User: The target is a GCN5-related N-acetyl transferase from Bifidobacterium, with this sequence: MAVHLLAFDGNRAVATCRFYADPDHSDQPGRYVIARLAVLPDAQGRGIGSQLLADAERRIAHSGGTIAAVHSENDHYKFYERRGYQLTDELYDDGRHGWLIKALI

The starting binder is a nanobody: DVQLVESGGGVVQPGGSLRLSCVASGYSLSILSMGWYRQAPGKEREKVAHIFGNGFALYADSAKGRFTISRDESKNTVYLQMNSLRPEDTAAYYCRALGSIGYRLYWGQGTLVTVSS

In silico complex, binder last:
Amino acid sequence: MAVHLLAFDGNRAVATCRFYADPDHSDQPGRYVIARLAVLPDAQGRGIGSQLLADAERRIAHSGGTIAAVHSENDHYKFYERRGYQLTDELYDDGRHGWLIKALI
Amino acid sequence: DVQLVESGGGVVQPGGSLRLSCVASGYSLSILSMGWYRQAPGKEREKVAHIFGNGFALYADSAKGRFTISRDESKNTVYLQMNSLRPEDTAAYYCRALGSIGYRLYWGQGTLVTVSS
């Protein structure tokens, strides 16, 4: 089951993501995926994406989650790394995309 | 590029301990994370433990409570302390590293651990 988040500018939704408990990593109890983080092009560069990511992380932690995971293309690895995520060895397509994780405390 | 050399494998009785080491070396060495995998005869290679640059560590269920992964201060050597060893832990143990240059994955050649009476 996924929780969906929206960010608004006035009445207009300008960013979204969703999170859910990770069914594919049972060896990491408390792991949640944050997925589909997207900011409309005309709303980018205003910190909305990082704010929405942080909100998802807080909600996961309040639910007892201990790890946030994202699947990212390599041109966005630095966005997540600057926000405390660590690239894992679960890489695909010669490292063009892969999983990053952050311990939540 | 990056070379990984494991050591510390051997023969030990059930209930015994071993400490594996893996040293990363190479040109422009920049290691994001390091870990250990193992492969028992007739089985697929499986993750045992992984440690990230910030010291966060993940363990397979079979390793939790018995094995401890750590990195030295230079961040280019990783250890696996294996306690309370069981015959089921008999395997070749492989070091793995994720390098930041090109996001490349490297394997060591392995060190054999045998747990037997």

Where does it sit on the target?

Reply: It covers a patch of strands and loops beside a helix. Numbering runs sequentially along each chain, not by an antibody scheme. The target's loop residue Asp89 forms salt bridges with binder Lys47 and Arg96 and a hydrogen bond with Tyr37, while binder His50 and Leu105 lie against it. In CDR2, Phe52, Phe56 and Leu58 gather around target Ile101, and in CDR3, Leu98 and Tyr103 meet target Leu87.

All structures and binding effects here are a model's predictions, plausible perhaps, but not measured.

User: Take the best design so far as the reference, beginning with this one. What do Leu98Tyr and Leu105Arg do?

Reply: They are predicted to diminish binding sharply. In the reference, Leu98 rests on target Leu87, and Leu105 on target Asp89 and Leu91. Extra bulk and charge may suit these nonpolar contacts poorly, but the variant has no reliable pose to show it.

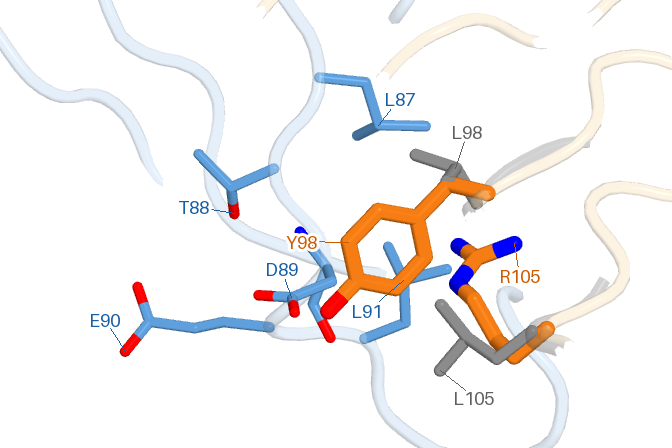
Leu98Tyr and Leu105Arg overlaid on the reference pose near target Leu87, Asp89 and Leu91, with old side chains gray, new ones orange and target residues blue. Dashes in these pictures mark polar contacts in a single prediction; the discussion ignores those that don't recur across predictions.

User: What about Leu32Met, Phe52Trp and Leu98Val?

Reply: Predicted affinity is far lower, and the binder's placement is uncertain. Leu32 only grazes target Leu87, whereas Phe52 lies against target Gln86, Thr88 and Ile101. Tryptophan may crowd that spot, or valine may fall short of target Leu87.

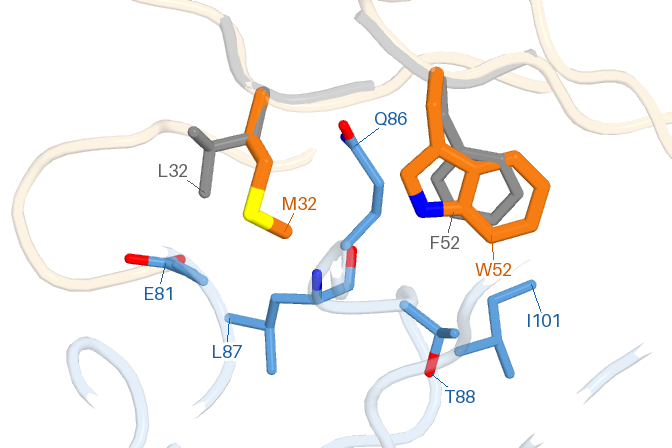
Phe52Trp and Leu32Met overlaid on the reference pose, with target Gln86, Leu87, Thr88 and Ile101.

User: And Phe52His, Tyr59Arg and Arg96Asn?

Reply: These are predicted to diminish binding greatly, leaving no dependable pose. Neutral asparagine cannot keep Arg96's salt bridge to target Asp89, and histidine is more polar than the ring it replaces. Either could matter, while Tyr59 only brushes target Asp27.

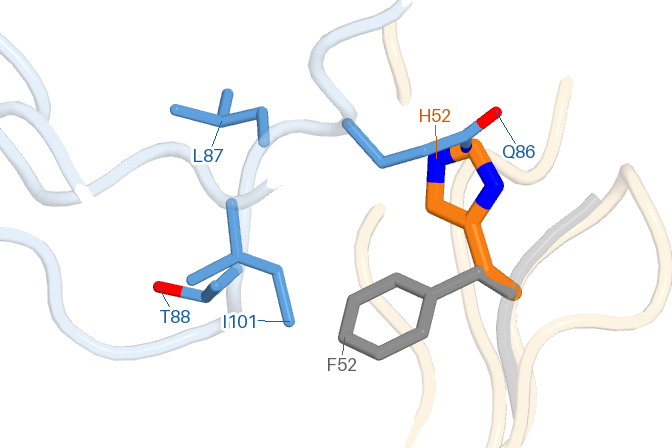
Phe52His overlaid on the reference pose beside target Gln86, Thr88 and Ile101.

User: How do Leu58Ile and Leu105Ala fare?

Reply: Predicted affinity is much lower, and the new contacts cannot be read reliably. Leu58 lies against target Gln28 and Ile101, where isoleucine's different branching may fit poorly. Alanine probably gives up Leu105's reach to target Leu91.

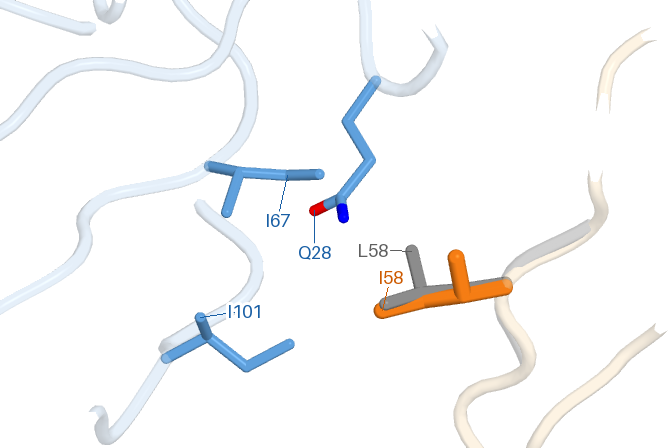
Leu58Ile overlaid on the reference pose near target Gln28, Ile67 and Ile101.

User: What happens with Phe56Trp and Tyr103Arg?

Reply: The pair is predicted to boost binding, and this design becomes the reference. Trp56 keeps the old contacts with target Ile67, Ile101 and Ala103, and its larger ring also reaches target Lys102. Arg103 stays against target Leu87 but trades contact with target Tyr77 for a salt bridge to Glu81 on the same helix. Broader packing, charge pairing or both may account for the gain.

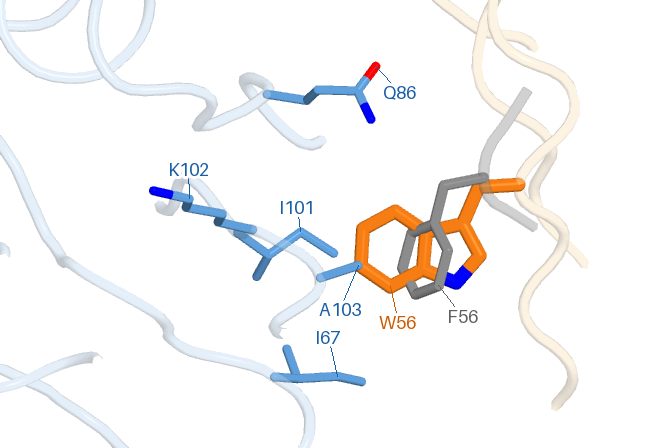
Phe56Trp with target Ile67, Ile101, Lys102 and Ala103.

User: What do Phe52Leu and Leu98Phe do from there?

Reply: They are predicted to diminish binding steeply, with no trustworthy pose. Both positions stay hydrophobic, which suggests that shape matters, either for the flat ring by target Ile101 or for the leucine by target Leu87.

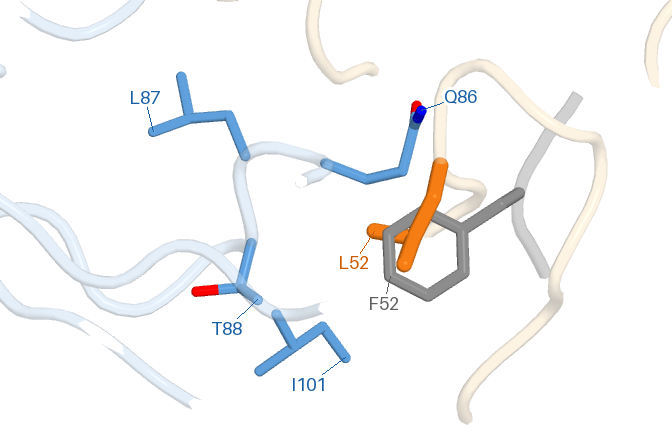
Phe52Leu with target Gln86, Thr88 and Ile101.

User: And Phe52Ile, Gly53Gln and Leu105Phe?

Reply: Predicted affinity is far lower, and the pose is unresolved. The design removes Phe52's ring, adds a side chain where Gly53 skims target Gln86, and puts more bulk by target Asp89 and Leu91. Any of these could disturb the fit.

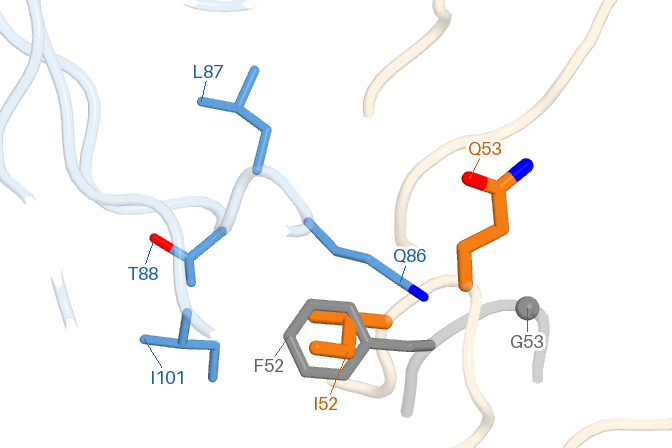
Phe52Ile and Gly53Gln with target Gln86, Thr88 and Ile101.

User: What about Phe52His with Leu105Phe?

Reply: This design is predicted to diminish binding severely and cannot be placed with confidence. Histidine may cover target Ile101 less well than phenylalanine does. Every Phe52 replacement has come with other edits, though, so its own cost is unknown.

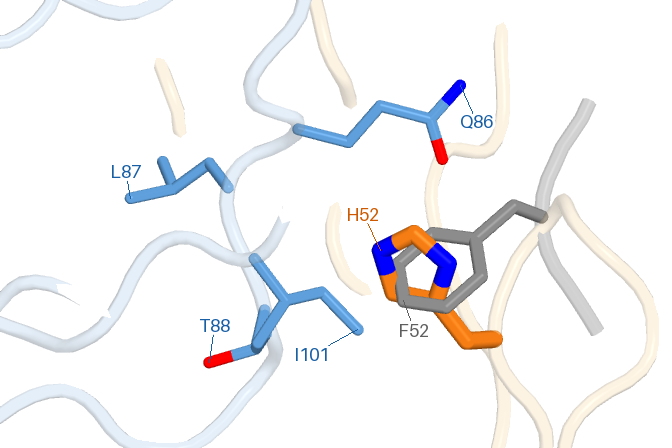
Phe52His with target Gln86, Leu87, Thr88 and Ile101.

User: How do Asn54Asp and Ser100Gln fare?

Reply: Predicted affinity is higher, and both edits join the reference. Asn54 only brushes target Gln86 in the preceding reference, whereas Asp54 hydrogen-bonds to it, plausibly because a carboxylate is a good acceptor for the glutamine amide. Neither Ser100 nor Gln100 contacts the target steadily, but an indirect contribution remains possible.

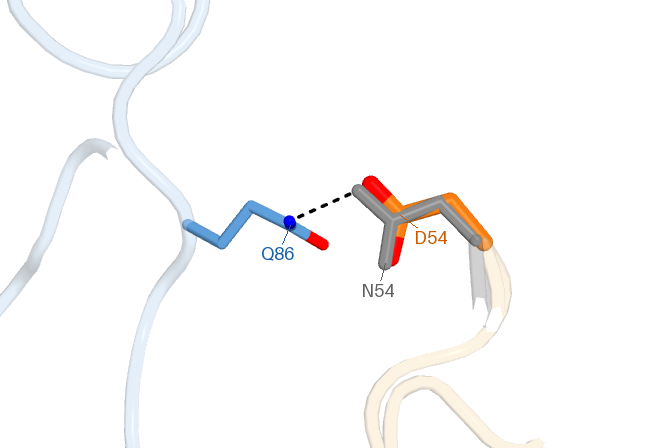
Asn54Asp with target Gln86.

User: What follows from Asp54Asn, Leu58Glu and Leu98Tyr?

Reply: They are predicted to diminish binding. Asn54 touches target Gln86 without the hydrogen bond, and Glu58 replaces a lightly engaged leucine with a negative charge near target Asp89, which probably repels it. Tyr98 reaches target Tyr77 and Gly95 as well as Leu87.

The pose also shifts. Binder Leu32 and Ser33 meet target Leu87, and Ser33 hydrogen-bonds to the backbone of target Thr88. However, Tyr37 loses its bond to target Asp89, and Trp56 leaves target Ile67 and Lys102. The new contacts apparently do not repay the losses.

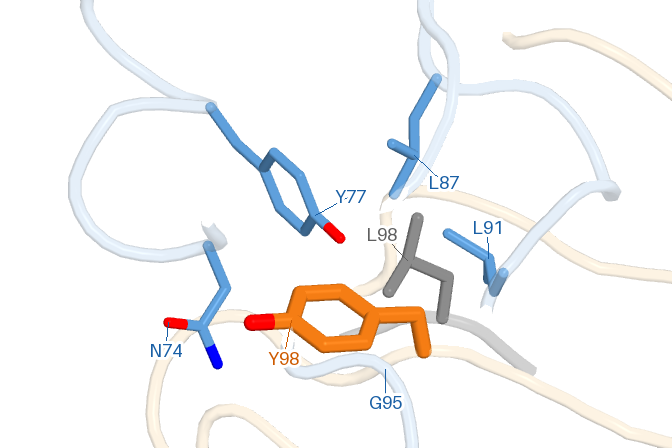
Leu98Tyr near target Tyr77, Leu87 and Gly95, with the reference overlaid on the new pose.

User: And Asp54Leu, Tyr59Asn and Arg103Tyr?

Reply: Predicted affinity is much lower, with no reliable placement. Leucine cannot make Asp54's hydrogen bond to target Gln86, and tyrosine cannot make Arg103's salt bridge to target Glu81. These seem likelier causes than altering Tyr59's faint contact with target Asp27.

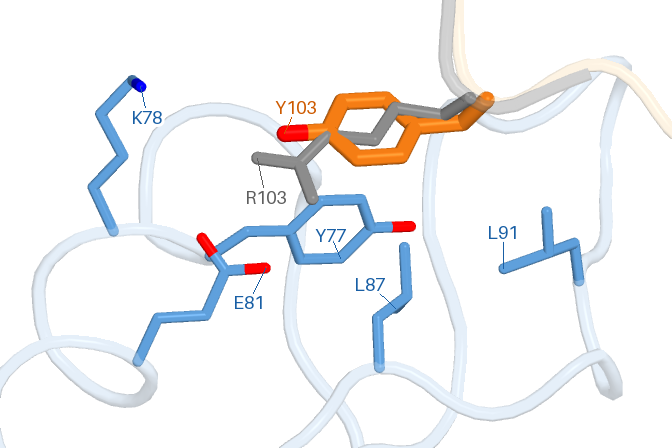
Arg103Tyr overlaid on the reference pose near target Tyr77, Glu81 and Leu87.

User: What do Ile31Gly and Arg104Lys do?

Reply: They are predicted to diminish binding greatly. Neither position contacts the target steadily before or after, so the contacts do not explain this. Glycine might loosen CDR1, but that is conjecture.

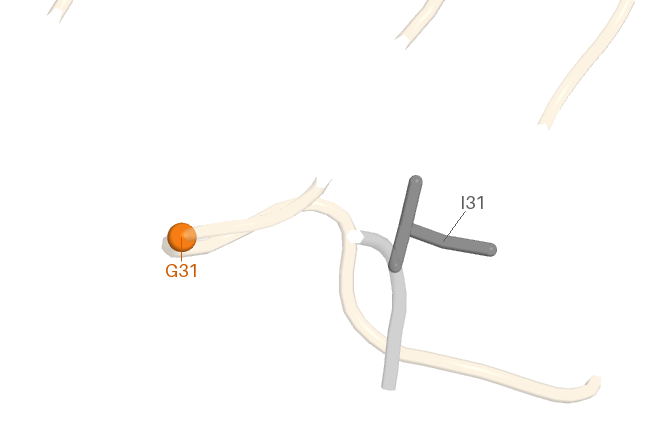
Ile31Gly with the reference overlaid on the new pose and no target residue close enough to draw.

User: What about Ile31Gly with Gly53Leu?

Reply: Predicted affinity is far lower, and no convincing pose emerges. Neither residue has a lasting target contact in the reference, so the cause is unclear, although adding or removing glycine can change a loop's preferred shape.

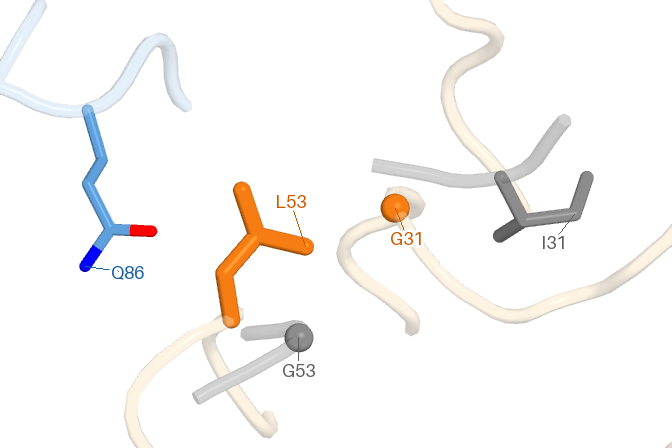
Gly53Leu and Ile31Gly overlaid on the reference pose, with target Gln86.

User: How do Asp54Gly and Tyr59Met fare?

Reply: This pair is predicted to diminish binding. Gly54 loses the hydrogen bond to target Gln86, and Met59 loses the light touch on target Asp27. The backbone of binder Gly53 bonds to Gln86 instead, seemingly without making up the difference.

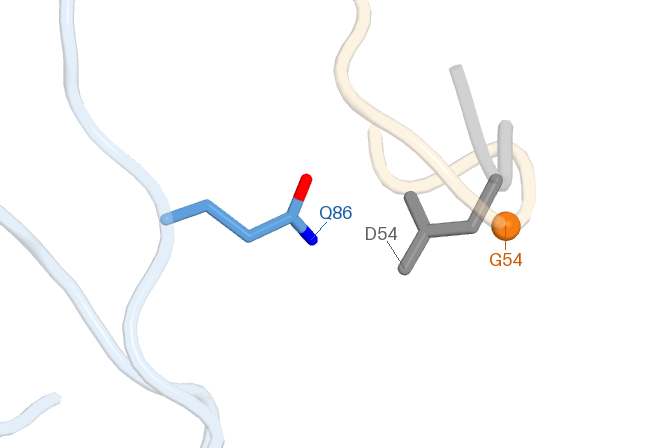
Asp54Gly with target Gln86.

User: And Ile31Gly, Gly53Leu and Gly102Glu together?

Reply: Predicted affinity is about unchanged, so the reference stays. Positions 31 and 102 still make no steady target contact, and Leu53 now grazes target Gln86. Elsewhere, Leu98 gains contact with target Thr88, and Gln100 hydrogen-bonds to the backbone of target Leu87. Since the other two edits fare so poorly without it, Gly102Glu appears to compensate, perhaps by reshaping CDR3.

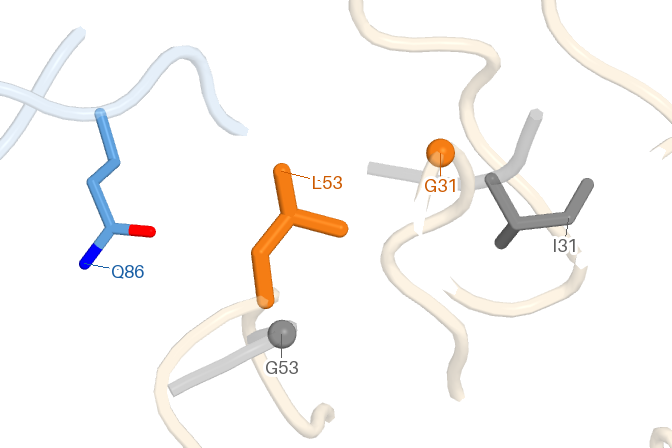
Gly53Leu and Ile31Gly with target Gln86.

User: What happens with Asp54Ala, Tyr59Pro and Arg96Lys?

Reply: They are predicted to diminish binding sharply. Lys96 keeps the salt bridge to target Asp89, His50 gains a hydrogen bond to that residue, and Lys47 gains a salt bridge to target Glu90. Yet Ala54 loses target Gln86, and although Pro59 still skims target Asp27, binder Lys64 loses its bond to that residue's backbone. Those losses, or strain from proline, may outweigh the gains.

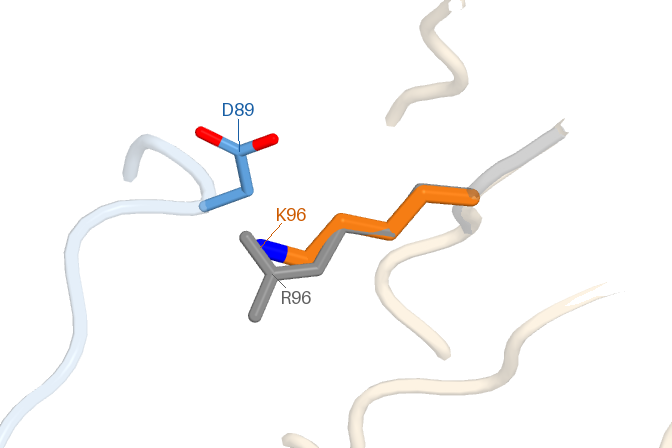
Arg96Lys with target Asp89.

User: What about Gly53Leu, Gly99Asn and Gly102Glu?

Reply: Predicted affinity is higher, making this the reference. None of the glycines contacts the target steadily, and of their replacements only Leu53 brushes it, at Gln86. Leu98 again gains target Thr88, and Gln100 bonds to the backbone of target Leu87. Those contacts also appear in the design that merely ties, so they are not the whole explanation. Keeping Ile31, adding Asn99 or both may steady the loops.

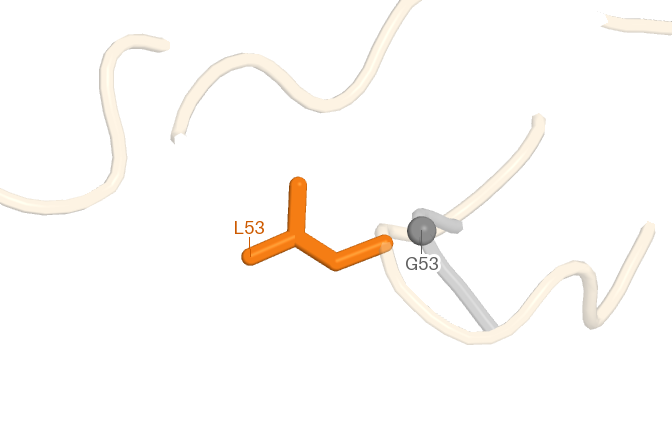
Gly53Leu, with no target residue close enough to draw.

User: Which design is best overall?

Reply: It is this latest reference: DVQLVESGGGVVQPGGSLRLSCVASGYSLSILSMGWYRQAPGKEREKVAHIFLDGWALYADSAKGRFTISRDESKNTVYLQMNSLRPEDTAAYYCRALNQIERRLYWGQGTLVTVSS

It carries Gly53Leu, Asn54Asp, Phe56Trp, Gly99Asn, Ser100Gln, Gly102Glu and Tyr103Arg. Its predicted affinity is far higher than the starting design's, and its interface is modelled with confidence.

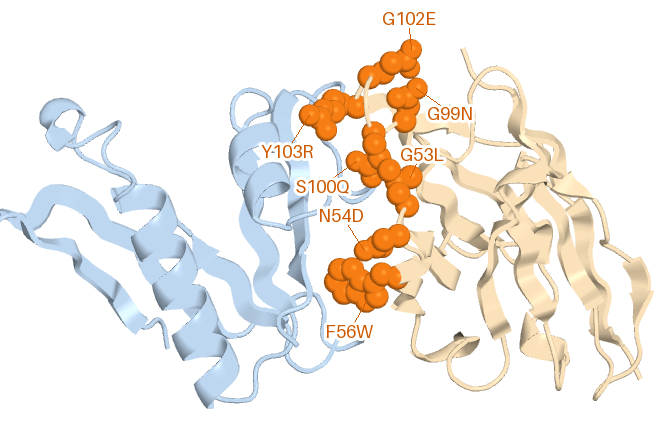
The whole final complex, with the target pale blue, the binder pale orange and side chains that differ from the start as orange spheres.

User: So what does this target want from a binder?

Reply: The predictions favor positive and hydrogen-bonding partners around target Asp89, supplied by Lys47, Arg96 and Tyr37. They favor aromatic Phe52 and Trp56 over the patch around target Ile101, and leucines at 98 and 105 against target Leu87 and Leu91. Around these, Asp54 suits target Gln86, Arg103 pairs with target Glu81, and Gln100 reaches the backbone of target Leu87. Glu102 seems to help indirectly.

They disfavor designs that replace Phe52, Asp54, Arg96, Leu98 or Leu105, put a negative charge near target Asp89, or cut Ile31 down to glycine without compensation. Because the edits come in groups, these preferences are firmer for the combinations than for any single residue.